Engineer: The target is the peptidase C80 domain-containing protein from Woeseia oceani.

Target sequence: MPTMYFDPFGLEPTFNYFPRNEQIYHNSQRIPDPPAGVISVAGHGNENLMVRRFSQYLDARRLADLIRNLEEFNDAKKVTLLSCNVGRGEESLAQRLADELGIPVEGPNKFIIIDSNVDITIADPLPSSVNPENEFDLSNTLPDPKNLGEFVEYQPR

Starting minibinder: MSEKLAKQLIALIEEIIEDPSDATFSRNEHEARKLIKAQTPDPEERDQITAMLDAILDTIELARLAQ

In silico complex, binder last:
Amino acid sequence: MPTMYFDPFGLEPTFNYFPRNEQIYHNSQRIPDPPAGVISVAGHGNENLMVRRFSQYLDARRLADLIRNLEEFNDAKKVTLLSCNVGRGEESLAQRLADELGIPVEGPNKFIIIDSNVDITIADPLPSSVNPENEFDLSNTLPDPKNLGEFVEYQPR
Amino acid sequence: MSEKLAKQLIALIEEIIEDPSDATFSRNEHEARKLIKAQTPDPEERDQITAMLDAILDTIELARLAQ
Repeated sequence: MPTMYFDPFGLEPTFNYFPRNEQIYHNSQRIPDPPAGVISVAGHGNENLMVRRFSQYLDARRLADLIRNLEEFNDAKKVTLLSCNVGRGEESLAQRLADELGIPVEGPNKFIIIDSNVDITIADPLPSSVNPENEFDLSNTLPDPKNLGEFVEYQPR
Repeated sequence: MSEKLAKQLIALIEEIIEDPSDATFSRNEHEARKLIKAQTPDPEERDQITAMLDAILDTIELARLAQ
């Protein structure tokens, strides 16, 4: 029986690795707390890795080390990655992280757009709407309605 | 900021300095943010304390990357 808990003060993603000077950082800080049993990690990424705020690469093993060190991991049922393309394919970061942690991991199979209303859309961006000053900051980018995606949940193998 | 919260935040930051692992940094940052929200009901004060935490942690992280 699913139960959702909202902390009225909010804690944002469990880890938020977007650079603090990017609008997407500020938008993601307003995402409601993950439900009990869910650990969430936000940040820039691709199919193979995520990046910490100052360009440190996080492959599945390193990301798993960070997550396992949390008190919240003791009761964790799932990890949600709020990062572009990390759920794209059977050998994606999300699948590899599930294998490392032994619990399900979900992540987008396309880009993640987090706008100023805290609306999350998984899609390829419309090219004309990409921020020319920082193509990775998808805070004000429009989704291509012909190329929508979704979160994909991977089970440990 | 209360004396209790200040002592707790200092201890978390000192642990980060003493153990330079990424895991300790991330865990203690998360714990610090939880403590600030739990013990600082005034949103303006909470924002001020969070900004101080951010500056300290960014300084530590950038210093590690420089060396």

Analyst: All structures and binding effects here come from computation, not measurement.

Engineer: Would E29Q hurt how this binder sticks to the target?

Analyst: Yes, it's predicted to hurt. Binder Glu29, in helix 2, forms salt bridges with target Arg20 and Arg53, whereas glutamine only grazes Arg20. Losing charge beside these arginines probably explains the drop. The starting design remains the reference.

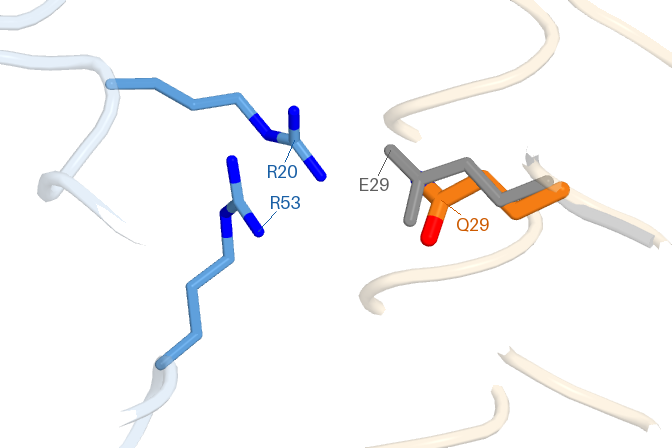
E29Q, with the old side chain gray, the new one orange, and target Arg20 and Arg53 blue. Only one of the repeated predictions is pictured each time, with dashes for its possible hydrogen bonds; the description keeps to bonds found in a majority of the models.

Engineer: Tell me plainly whether L65R helps or harms binding.

Analyst: Neither, by prediction, so it isn't kept. In helix 3, leucine rests against target Phe54 and Gln56. Arginine retains the Phe54 contact, which may be enough.

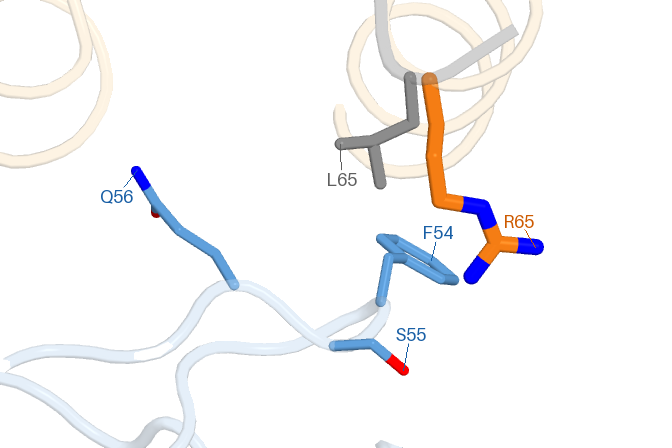
L65R beside target Phe54, Ser55 and Gln56.

Engineer: Is binding enhanced by R33Y?

Analyst: No, modelled binding is essentially unaltered, and the reference stands. Binder Arg33, in helix 2, sits near the like charge of target Arg20. Tyrosine instead hydrogen-bonds to Arg20 and touches target Glu12, but binder Arg27 leaves target Asn69, so gains and losses may cancel.

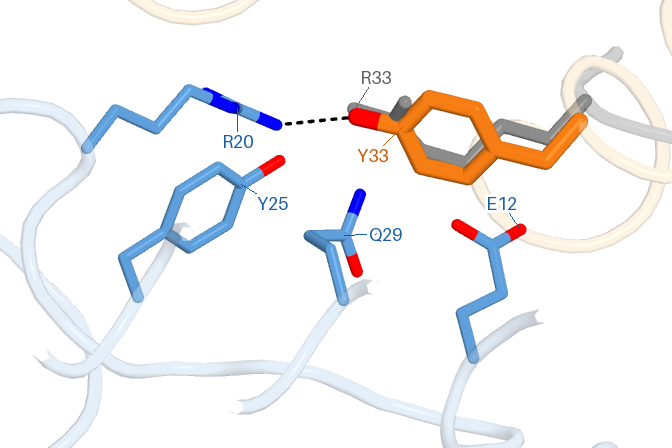
R33Y among target Glu12, Arg20, Tyr25 and Gln29.

Engineer: Would K34R+L65R weaken binding?

Analyst: Yes, it's predicted to hurt badly. Binder Lys34, in helix 2, touches target Leu11 and pairs with Glu72, while arginine finds no lasting partner. Binder Arg65 hydrogen-bonds to target Gln56 but approaches positively charged Arg52. This trial alone can't divide the blame, and neither substitution stays.

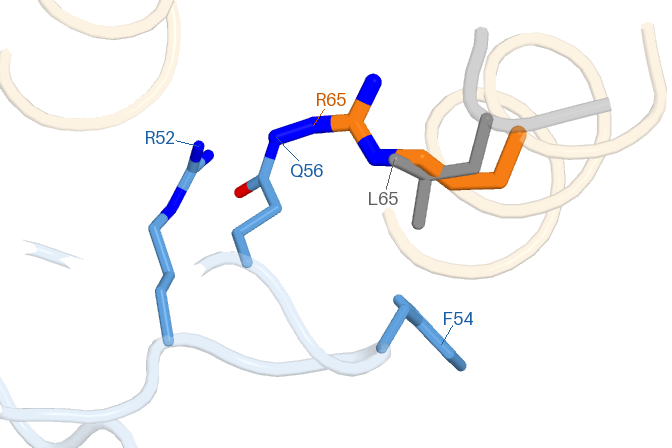
L65R with target Arg52, Phe54 and Gln56.

Engineer: Does E61V help or harm?

Analyst: It harms predicted binding and is dropped. Binder Glu61, in helix 3, bridges to target Arg52 and Arg53 while lying against Phe54. Valine preserves only the Phe54 contact, suggesting that hydrophobic contact can't replace the charge pairing.

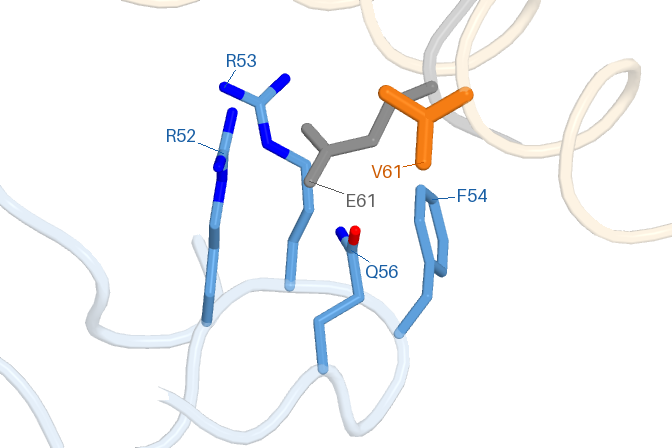
E61V near target Arg52, Arg53, Phe54 and Gln56.

Engineer: Does the R33H variant bind more strongly?

Analyst: No, computed binding is greatly diminished, so binder Arg33 stays. Histidine removes the like-charge encounter with target Arg20 but only skims Tyr25 and Gln29, and binder Lys37 no longer rests against target Gly10. These changes don't readily explain so large a loss.

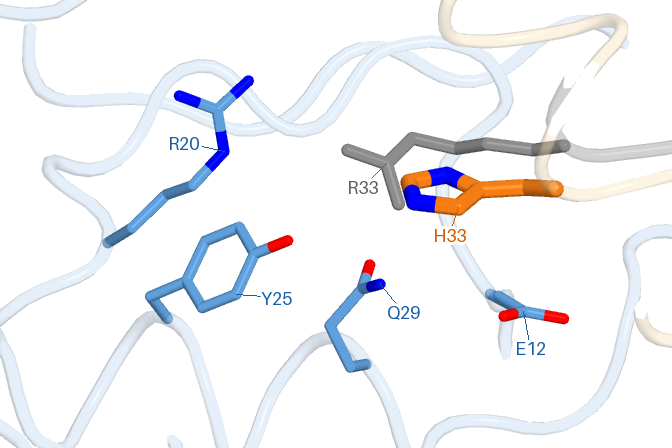
R33H among target Glu12, Arg20, Tyr25 and Gln29.

Engineer: Would K34R alone hurt?

Analyst: Yes, severely, the predictions say, so lysine stays. The salt bridge to target Glu72 disappears and the Leu11 contact fades. Arginine keeps the charge, but its broader tip may not fit here. This substitution could account for the earlier K34R+L65R result.

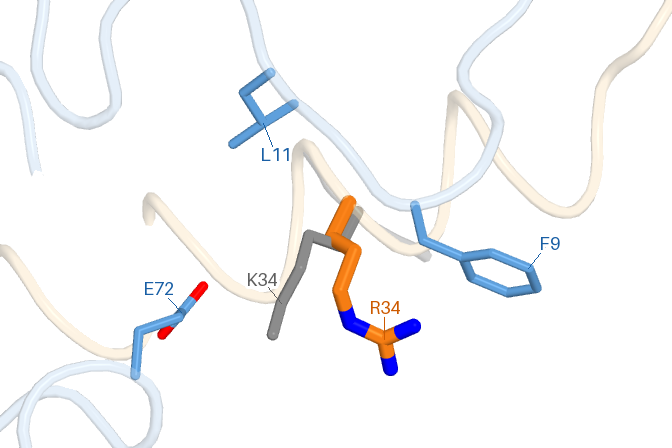
K34R beside target Phe9, Leu11 and Glu72.

Engineer: Tell me whether P20K+D58E helps or harms.

Analyst: Neither, really, in predicted binding, and the reference holds. Binder loop position 20 stays off the target either way. In helix 3, Asp58 pairs with target Arg20 and touches Phe54, whereas the longer glutamate only brushes Arg20. Binder Glu61 trades target Arg52 for Arg20, perhaps compensating.

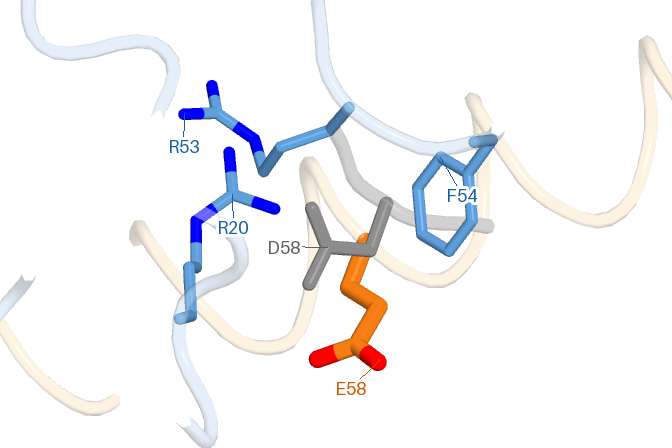
D58E with target Arg20, Arg53 and Phe54.

Engineer: Is binding enhanced by D54I+D58E?

Analyst: No, it's expected to fall sharply, and the pair is dropped. Binder Asp54, in helix 3, forms a salt bridge with target Arg20, which isoleucine can only lean against. Binder Glu58 retains its own Arg20 bridge, but helix 2 loses contacts with target Tyr17 and Asn69. Since D58E was tolerated alongside P20K, D54I is the likelier cause, though it isn't isolated.

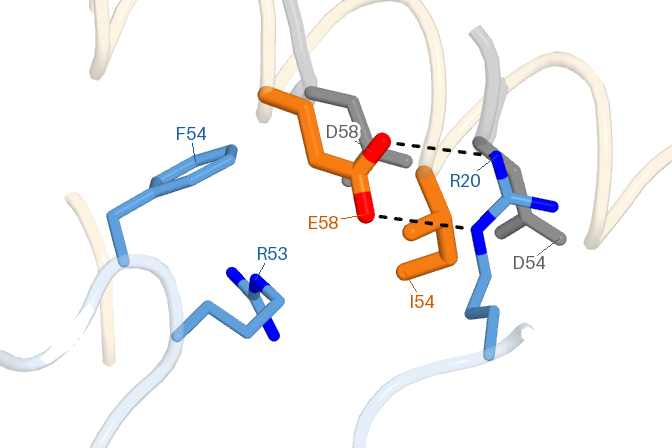
D54I+D58E near target Arg20, Arg53 and Phe54.

Engineer: Would S26D+D58E hurt the binder's grip?

Analyst: No, it's predicted to help, actually. At helix 2 position 26, aspartate keeps serine's contact with target Phe15 and hydrogen bond to Tyr17, settles against Tyr17, and adds a salt bridge to Arg52. Binder Glu58 scarcely reaches target Arg20. The new bridge plausibly drives the gain, but the substitutions come together, and both enter the reference.

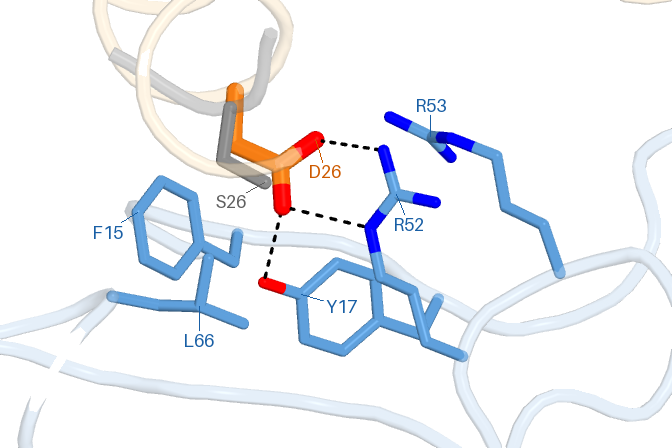
S26D among target Phe15, Tyr17, Arg52, Arg53 and Leu66.

Engineer: Plainly, does D22L help or harm?

Analyst: It helps predicted binding and joins the reference. Binder Asp22, in helix 2, forms a salt bridge with target Arg52. Leucine gives that up and lies against both Arg52 and Gln56. With binder Asp26 already pairing with that arginine, nonpolar surface may be worth more here than another acid.

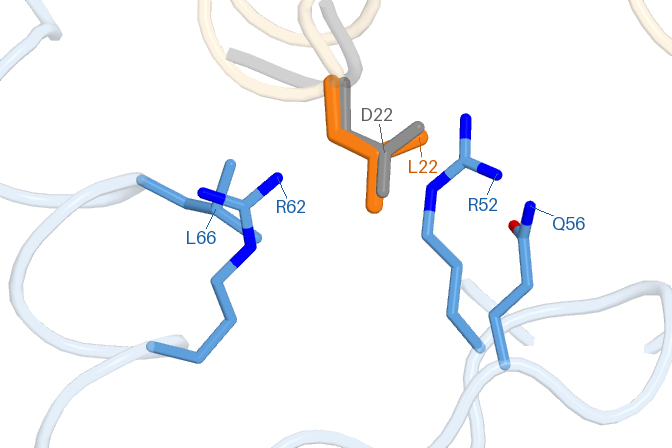
D22L beside target Arg52, Gln56, Arg62 and Leu66.

Engineer: Does R27D enhance binding?

Analyst: No, computed binding hardly changes, so arginine stays. Binder Arg27, in helix 2, hydrogen-bonds to target Asn69, while the shorter aspartate only skims Phe15, Asn69 and Leu70. Binder Glu29 loses its salt bridges, but binder Arg46 reaches target Phe9 and binder Asp54 hydrogen-bonds to target Tyr25, possibly balancing that.

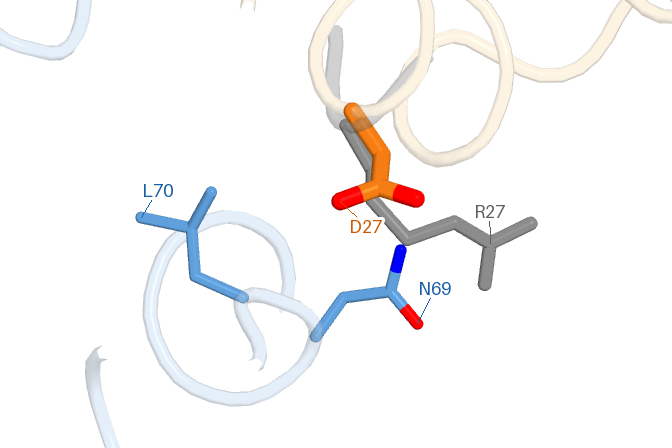
R27D with target Asn69 and Leu70.

Engineer: Would T50S+L62K hurt binding?

Analyst: No, it's expected to help, and both helix 3 substitutions enter the reference. Binder position 50 has no stable contact either way, and Lys62 touches target Phe54 as leucine did. Elsewhere, binder Arg33 and Asp54 gain hydrogen bonds to target Tyr25, while binder Glu29 loses its bridges. The substituted residues' own contacts don't explain the gain, and neither can be credited alone.

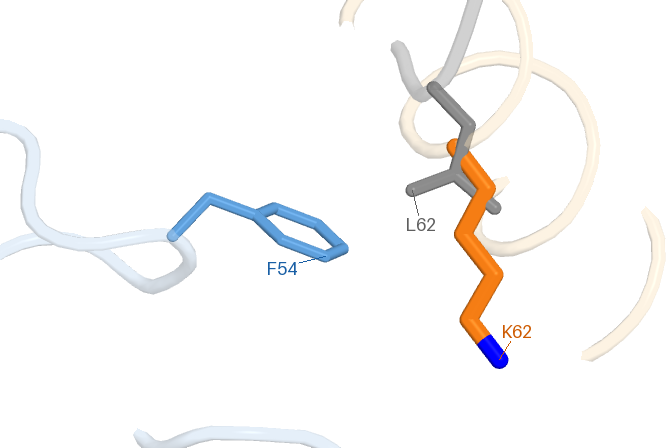
L62K beside target Phe54.

Engineer: Tell me plainly whether A23G+R46M helps or harms.

Analyst: Neither, as modelled, so the reference stands. In helix 2, glycine loses alanine's packing against target Asn69 but keeps the backbone hydrogen bond, which needs no side chain. In helix 3, Arg46 only grazes target Phe9, so methionine's lack of contact probably costs little.

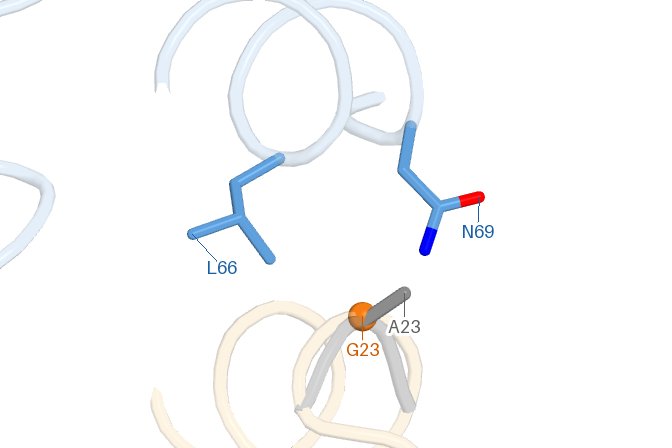
A23G near target Leu66 and Asn69.

Engineer: Is binding enhanced by the L22F+K34V variant?

Analyst: No, predicted binding is diminished, and neither is kept. Phenylalanine touches target Arg52 and Gln56 as leucine does, but short, uncharged valine loses lysine's bridge to target Glu72. That loss is the likelier cause, consistent with K34R, though this trial doesn't separate them.

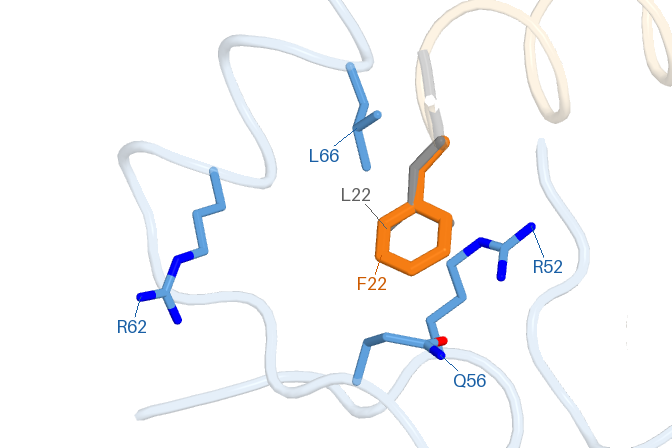
L22F among target Arg52, Gln56, Arg62 and Leu66.

Engineer: Would A23R+E61L hurt how the binder sticks?

Analyst: Yes, it's predicted to hurt greatly, so both are dropped. Binder Arg23 keeps alanine's contacts with target Asn69 and adds Leu66. Binder Leu61 still touches target Phe54 but forfeits glutamate's bridges to Arg20, Arg52 and Arg53. The parallel with E61V points to that missing charge, although A23R may contribute.

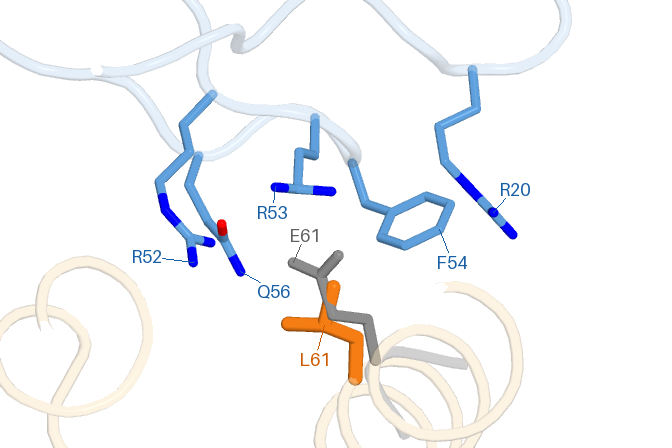
E61L with target Arg20, Arg52, Arg53, Phe54 and Gln56.

Engineer: Which design is best overall?

Analyst: The one carrying D22L+S26D+T50S+D58E+L62K. Its predicted binding is far better than the starting design's, and its interface is modelled with confidence.

Final sequence: MSEKLAKQLIALIEEIIEDPSLATFDRNEHEARKLIKAQTPDPEERDQISAMLDAILETIEKARLAQ

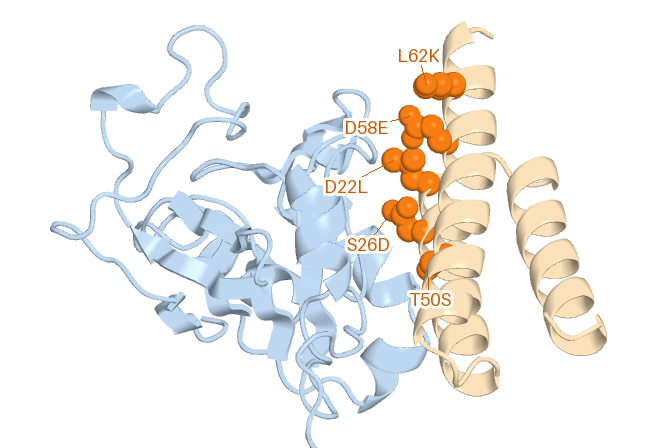
The whole final complex, with the target pale blue, the binder pale orange and the substituted side chains as orange spheres.

Engineer: What does this target want from a binder?

Analyst: The predictions favor acids facing target Arg20, Arg52 and Arg53. Binder Glu61 has direct support, while Asp26 and Asp54 have support from paired substitutions. Binder Glu29 matters in the starting design, though its bridges later disappear, and position 58 appears to accept either acid. Opposite target Glu72, the preference is for lysine at binder position 34.

Around these charges, the predictions favor binder Leu22 against target Arg52 and Gln56, at least with binder Asp26 present. Target Phe54 accepts leucine or a long basic side chain from binder positions 62 and 65. At binder position 33, arginine and tyrosine fare similarly, but histidine is best avoided. So are trading the binder's Glu61, and probably Asp54, for a hydrophobic residue, and replacing its Lys34, even with arginine.